Biochemist: The target is the sporulation initiation phosphotransferase B C-terminal domain-containing protein from Jeotgalibacillus: MIESKLKLELLQHCRHDWMNKLQMIKGNLELSNIERAAQMIDEMVIESRQEALLTSLGTPSFSEWLLTYNWYRPGPLKLGYEFTERMKIPEAYDSLLLNWARKTAAVVDKALNTPSDQELYFLFEQHDESFSIVVEYEGEPLQSSPEDIIQEPKEAHVEWTCESSASFSIKLTFDYPVPRVKV

The starting minibinder is: VREAKRRYLERLILKASLATDSPDGKAIAARFADIVARHGDRMTDDDFYAQGRQFRRAMKPFR

Predicted complex (target, then binder):
């Protein structure tokens, strides 16, 4: 009952987003803005391909959370993601990535004191025997040093680039327990 | 990996160019595309990340 209600809510969000995009495209066509309508379609195709890469990543709980965060966000923080190429992450990392990313988004969102939307980007990279997730922020300053509030997962090699509380990145590198699997 | 990061920057720039109606926004996207075309073969991983952040910063007014 509760699980079915949640699944229906997710389907309703998907339908709403899809219909909103279609209505905007139709609106531009009705105004004879043909070039803008075509641009919106091209943007949707690019986004859809990125979503497919996330759904096929191999980390179902983490992927679901990242796909749906922006529907339920508690504050000004939005999440974005991009893949450099098709890749797989071993399922053993699913819970770890979910827990780390959820906590990180929460502390960053709580550290924001602005009404405007701010974005935290997840860049997924694949290497020969490892994979990396680069988490980047650029925007309004956080009220705390990111190095003080973002926990480092013990399972990763962690590299910081921190110009300020308004511009930082953290690169998490995880070793494959076996040779990298190409998609 | 470098080729994949180059494609990432090219996709990021193209998506932003398609999303904006602003001629200034499109001009910024074109400038960053030129940087990637001219210098992409010599960029380190850190250079690619910095270009992505700088591009997002430059395009923020046009989102």
């Amino acid at each position: 009952m509760i699980e079915s209600k949640l699944k229906l809510e997710l389907l309703q969000h998907c339908r709403h987003d899809w219909m909103n995009k279609l209505q905007m495209i139709k609106g531009n066509l009705e105004l004879s803005n043909i070039e803008r309508a075509a641009q919106m379609i091209d943007e949707m195709v690019i986004e859809s391909r990125q979503e497919a890469l996330l759904t096929s990543l191999g980390t179902p709980s983490f992927s679901e959370w990242l796909l749906t965060y922006n529907w339920y966000r508690p504050g000004p923080l939005k999440l974005g993601y991009e893949f450099t190429e098709r890749m797989k992450i071993p399922e053993a990392y699913d819970s770890l990535l979910l827990n780390w990313a959820r906590k990180t988004a929460a502390v960053v969102d709580k550290a924001l004191n602005t009404p405007s939307d701010q974005e935290l980007y997840f860049l997924f990279e694949q290497h020969d025997e490892s994979f990396s997730i680069v988490v980047e922020y650029e925007g309004e300053p956080l009220q705390s040093s990111p190095e003080d509030i973002i926990q480092e997962p013990k399972e990763a090699h962690v590299e910081w680039t921190c110009e300020s509380s308004a511009s930082f990145s953290i690169k998490l590198t995880f070793d494959y327990p076996v040779p990298r699997v190409k998609v | 990996v470098r080729e994949a990061k180059r494609r990432y920057l090219e996709r990021l720039i193209l998506k932003a160019s398609l999303a904006t109606d602003s001629p200034d926004g499109k001009a910024i996207a074109a400038r960053f595309a030129d940087i990637v075309a001219r210098h992409g073969d010599r960029m380190t991983d850190d250079d690619f990340y910095a270009q992505g952040r700088q591009f997002r910063r430059a395009m923020k007014p046009f989102r």

Structural biologist: All the structures and binding effects here are computed predictions, not measurements.

Biochemist: Could K26L+K60N, in the binder's second helix and tail, give it a tighter hold?

Structural biologist: The starting design has no reliable placement on the target, so neither lysine has known partners. The prediction is a looser hold. The variant is also unplaced, though losing two positive charges may be costly against an acidic target.

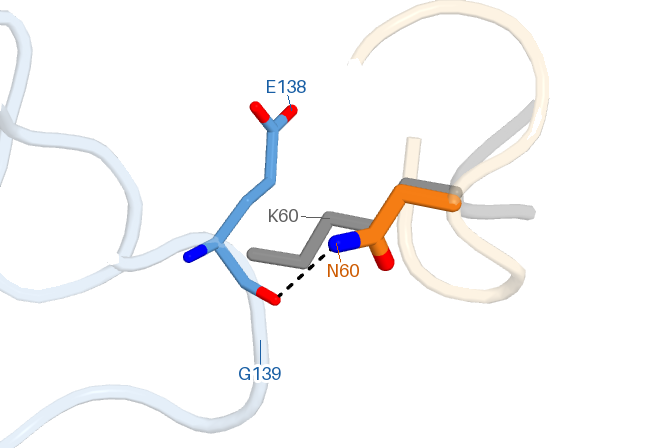
K60N is shown with target E138 and G139 in blue, the old side chain in gray and the new in orange, with the old binder overlaid on the new pose. Dashes in these pictures mark polar contacts in a single prediction; the discussion ignores those that don't recur across predictions.

Biochemist: How does R56P, in the binder's third helix, change affinity?

Structural biologist: The arginine's contacts are uncertain. The edit is predicted to lower affinity. No clear binding mode emerges, but proline may disrupt the helix.

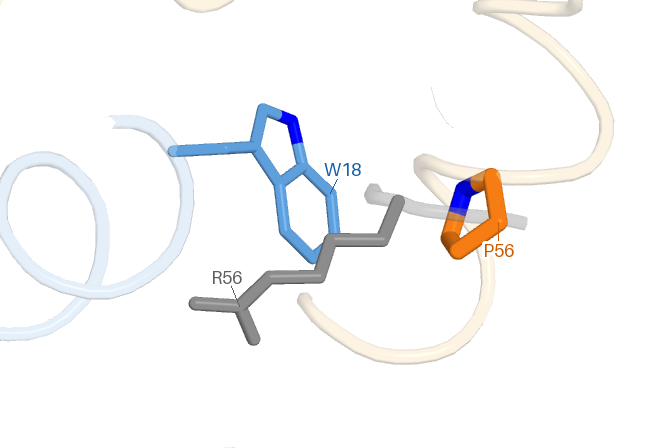
R56P is shown with target W18, the old binder overlaid on the new pose.

Biochemist: Is Y8E, in the binder's first helix, worth pursuing?

Structural biologist: What the tyrosine touches is unresolved. The variant is expected to bind worse, so no. Its placement stays uncertain, though an acidic surface could repel glutamate.

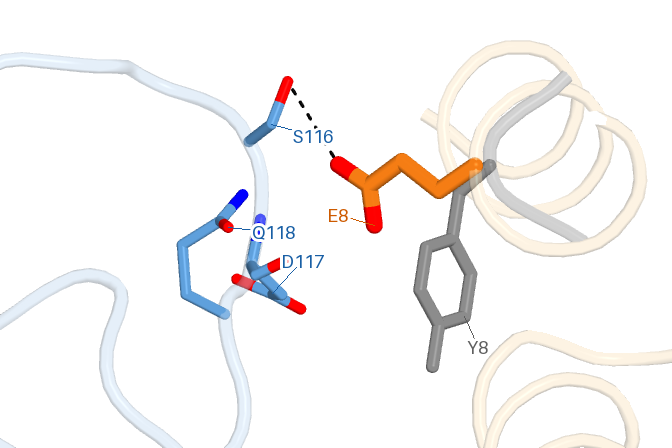
Y8E is shown with target S116, D117 and Q118, the old binder overlaid on the new pose.

Biochemist: Could L18K+Y49N, in the first and third helices, tighten the binder's hold?

Structural biologist: Neither original residue has dependable contacts. The modelled hold is looser. There is still no settled pose, and either edit might remove useful hydrophobic surface.

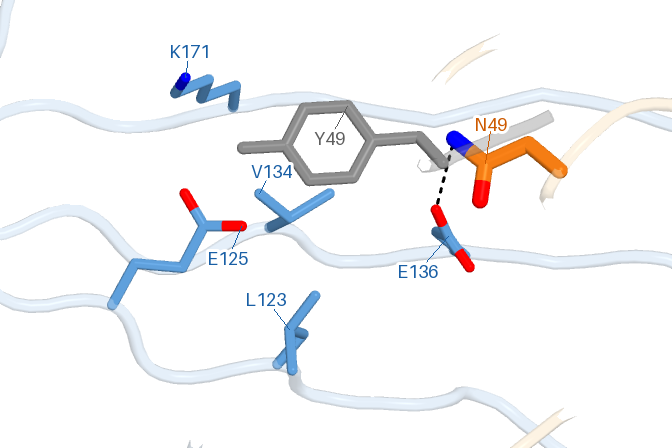
Y49N is shown with target L123, E125, V134, E136 and K171.

Biochemist: How does R56I change affinity?

Structural biologist: It replaces the same unplaced arginine, and computed affinity falls. No trustworthy contacts explain why, but the lost charge may matter.

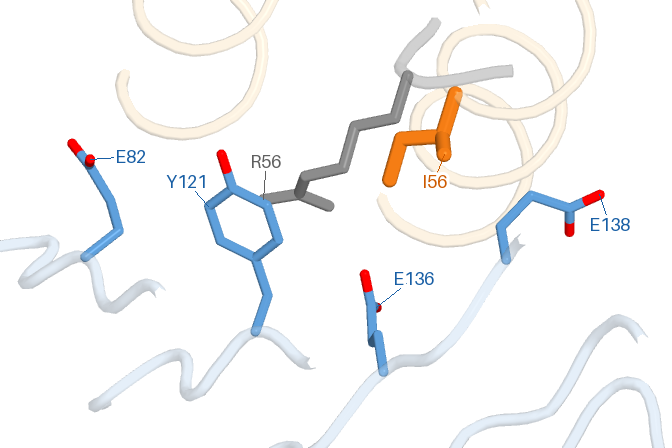
R56I is shown with target E82, Y121, E136 and E138.

Biochemist: Is R56L worth pursuing?

Structural biologist: The comparison is still the start, with its unknown contacts. No, predicted binding is worse, again without a clear pose. Leucine suits helices, so helix disruption alone seems unlikely to explain this position.

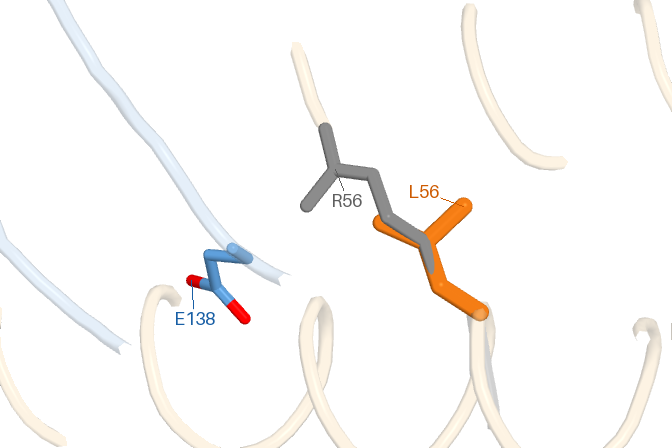
R56L is shown with target E138, the old binder overlaid on the new pose.

Biochemist: Could R56W give a tighter hold?

Structural biologist: The arginine's partners remain undefined, and the expected hold is looser. This variant is unplaced too. Proline, isoleucine, leucine and tryptophan all remove a positive charge, which suggests a shared cause.

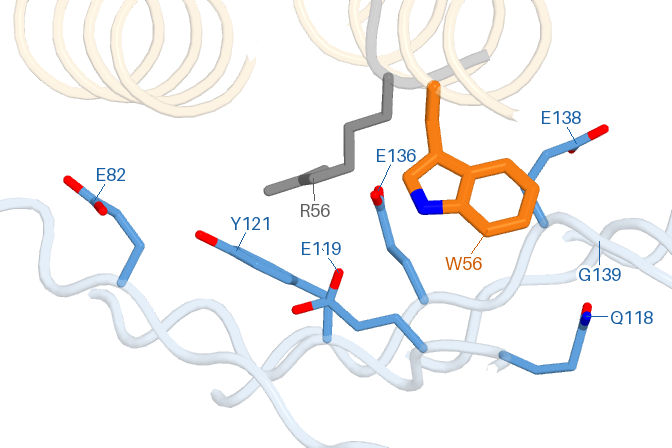
R56W is shown with target residues including Y121, E136 and E138.

Biochemist: How does V1S+Y8W, at the binder's N-terminus and in its first helix, change affinity?

Structural biologist: Neither old residue has assignable contacts. Predicted affinity rises greatly, making this the best design so far. The binder now has a defined pose, with its W8 lying against target E82, T84 and L123 and hydrogen bonding to target Y121. Binder S1 makes no lasting contact, so the broad indole ring probably anchors the complex, although this trial changes both together.

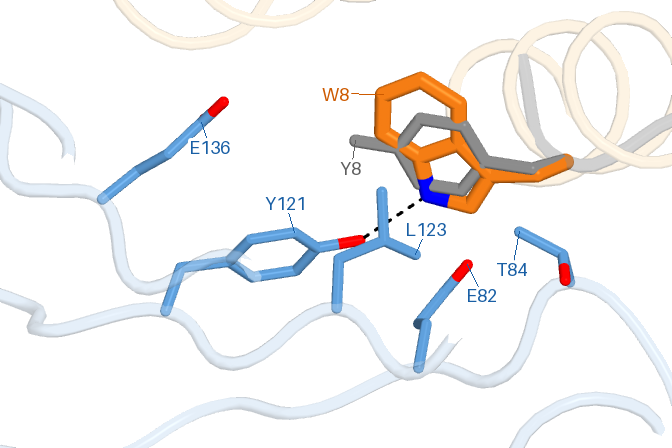
Y8W is shown with target E82, T84, Y121, L123 and E136.

Biochemist: On that background, is L12Y+R56K worth pursuing?

Structural biologist: Binder L12, in the first helix, grazes target E82 and Y121, while binder R56 rests on target Y121 and forms a salt bridge with target E136. Yes, predicted binding is better, and both edits carry forward. Binder Y12 packs against target Y121, binder K56 keeps the bridge, and binder Y49 gains a hydrogen bond to target K171. Aromatic packing with the charge preserved may explain it, but neither edit is isolated.

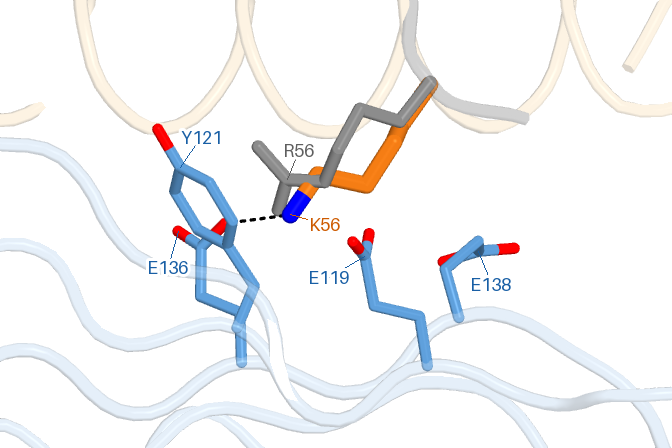
R56K is shown with target E119, Y121, E136 and E138.

Biochemist: Could S1H+L14K tighten the hold?

Structural biologist: Binder S1 now brushes target E85, and L14, in the binder's first helix, sits against target I46. The computed hold is far looser than in the best design so far. The pose becomes unreliable, plausibly because lysine puts charge into a hydrophobic contact, though histidine may contribute.

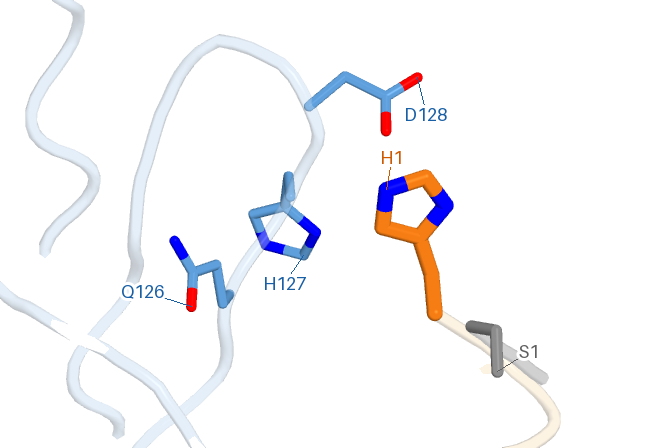
S1H is shown with target Q126, H127 and D128, the variant overlaid on the earlier pose.

Biochemist: How does K5R+Y12K, both in the binder's first helix, change affinity?

Structural biologist: Binder K5 only skims target T84, E125 and H127, while binder Y12 leans on target Y121. Modelled affinity drops sharply. No dependable pose remains. Losing the aromatic contact is a plausible cause, but the two effects cannot be separated.

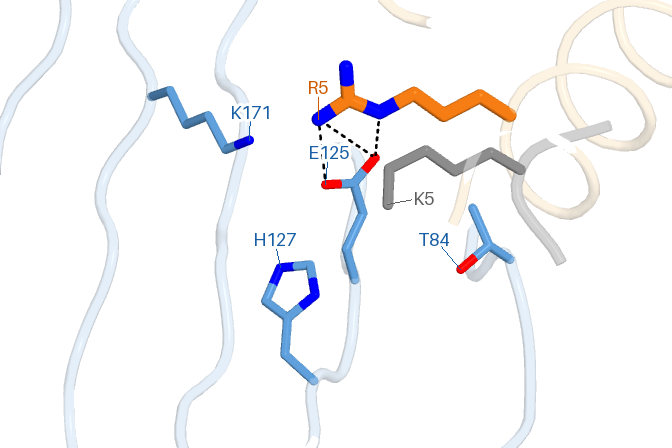
K5R is shown with target T84, E125, H127 and K171.

Biochemist: Is K26Q worth pursuing?

Structural biologist: Binder K26 hydrogen bonds to target Q39 but lies near another positive charge, target R36. No, the variant is predicted to bind far worse. Its placement becomes uncertain, and the contacts don't explain why, since glutamine should ease the repulsion and can still hydrogen bond.

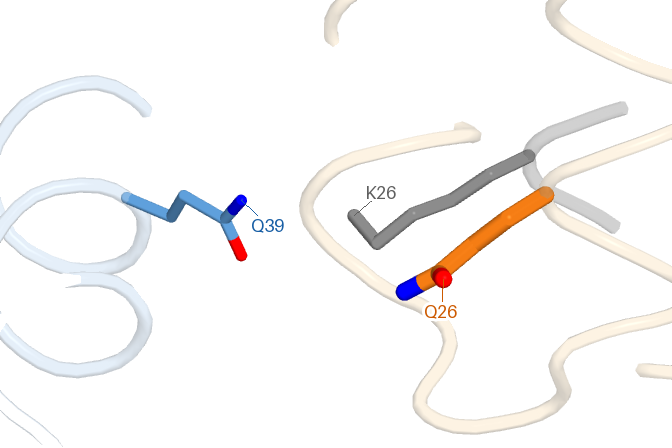
K26Q is shown with target Q39.

Biochemist: Could L18F+R53P give a tighter hold?

Structural biologist: Binder L18 nestles against Q39, D42 and E43 on a target helix, with a backbone hydrogen bond to target R36. R53, in the binder's third helix, forms a salt bridge with target E136. The expected hold is much looser, with no settled pose. Phenylalanine may crowd its neighbours, while proline removes the bridge and may kink the helix. Either could suffice.

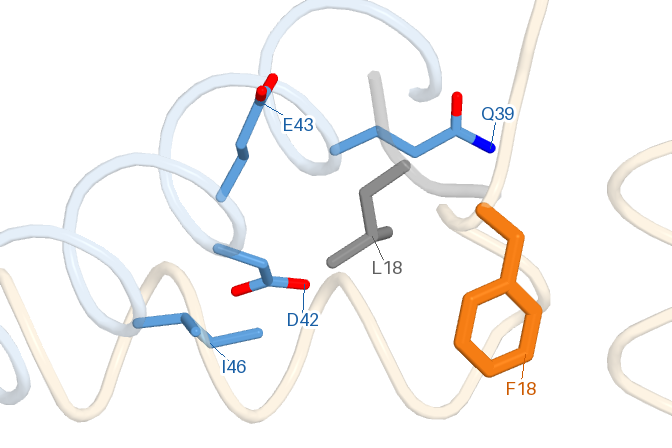
L18F is shown with target Q39, D42, E43 and I46, the variant overlaid on the earlier pose.

Biochemist: How does R11Y+Y49F change affinity?

Structural biologist: R11, in the binder's first helix, touches target I46 and hydrogen bonds to the backbone of target F83. Binder Y49 covers target L123, E125 and V134, hydrogen bonding to target E125 and K171. Predicted affinity falls steeply, and the placement is lost. Phenylalanine lacks the hydroxyl and tyrosine lacks arginine's charge and reach, so missing polar contacts at either site could be responsible.

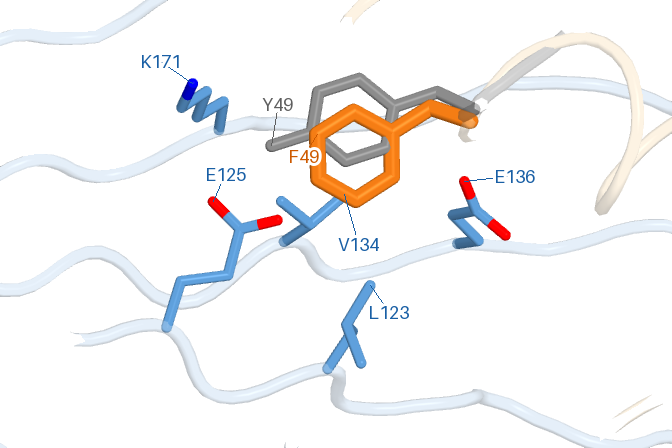
Y49F is shown with target L123, E125, V134, E136 and K171, the variant overlaid on the earlier pose.

Biochemist: Is Y49R alone worth pursuing?

Structural biologist: The tyrosine makes that same mix of packing and hydrogen bonds. No, computed binding is far worse, with no reliable pose. Together with the asparagine and phenylalanine variants, this suggests the site favors both ring and hydroxyl, although those two carry second edits.

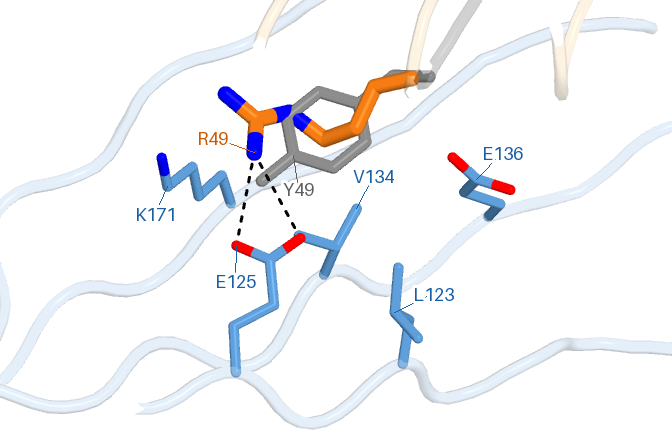
Y49R is shown with target L123, E125, V134, E136 and K171.

Biochemist: Could W8Y tighten the hold?

Structural biologist: Binder W8 spans target E82, T84 and L123 and hydrogen bonds to target Y121. The modelled hold is far looser. The pose turns uncertain even with binder S1 retained, which supports tryptophan as the main source of the V1S+Y8W gain. Tyrosine, like glutamate, probably cannot cover the same surface.

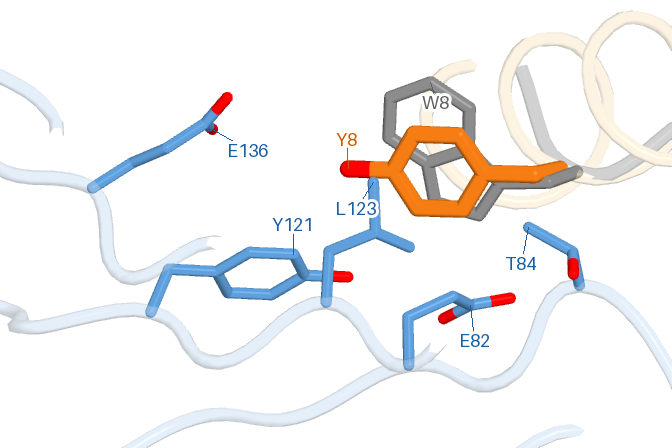
W8Y is shown with target E82, T84, Y121, L123 and E136.

Biochemist: How does K5L change affinity?

Structural biologist: Binder K5 makes only glancing contact with target T84, E125 and H127. Predicted affinity rises greatly, and the edit is kept. Binder L5 settles against target E125, while binder A4 loses its contact with target E85. Leucine may fit the nonpolar stem of target E125 better than a flexible, charged side chain does, though so small a contact change hardly explains the whole gain.

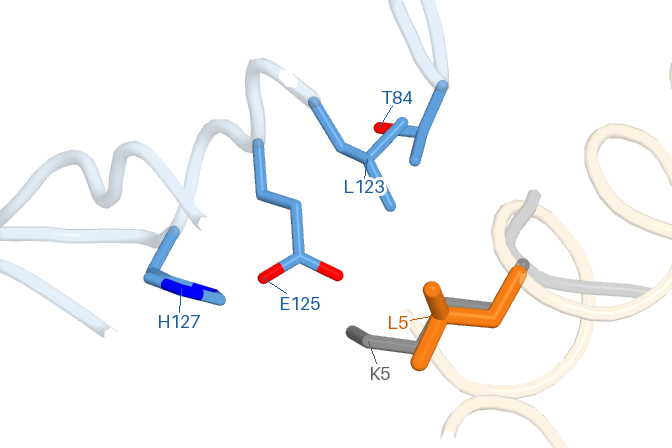
K5L is shown with target T84, L123, E125 and H127.

Biochemist: Which design ranks best overall?

Structural biologist: The one carrying V1S+K5L+Y8W+L12Y+R56K, which has a confidently modelled interface and is predicted to bind far better than the start: SREALRRWLERYILKASLATDSPDGKAIAARFADIVARHGDRMTDDDFYAQGRQFKRAMKPFR

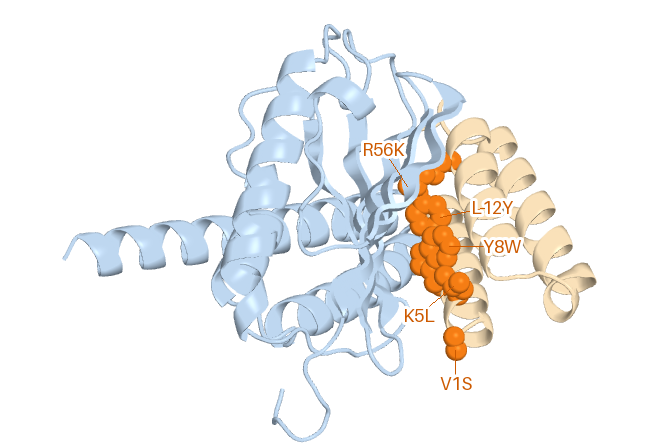
The final complex is shown with the target in pale blue, the binder in pale orange and side chains that differ from the start as orange spheres.

Biochemist: What does this target want from a binder?

Structural biologist: The predictions favor close packing bordered by positive charge. On the binder's first helix, the clearest preferences are tryptophan at 8 and leucine at 5, both facing the target's strands. Paired edits give weaker support for an aromatic ring at 12 against target Y121, arginine at 11 bridging to target E82, and leucines at 14 and 18 against the target helix.

On the binder's third helix, they favor tyrosine at 49 and basic residues at 53 and 56, beside target E136. Binder K15, R57 and K60 add salt bridges to target E82, E138 and E140 respectively, though none is varied alone. Lysine is also favored at binder position 26, despite nearby target R36.

The predictions argue against shrinking binder W8, replacing binder Y49 or K26, or removing the charge at 56. Less directly, they also disfavor proline in the third helix and lysine at the packing positions 12, 14 and 18.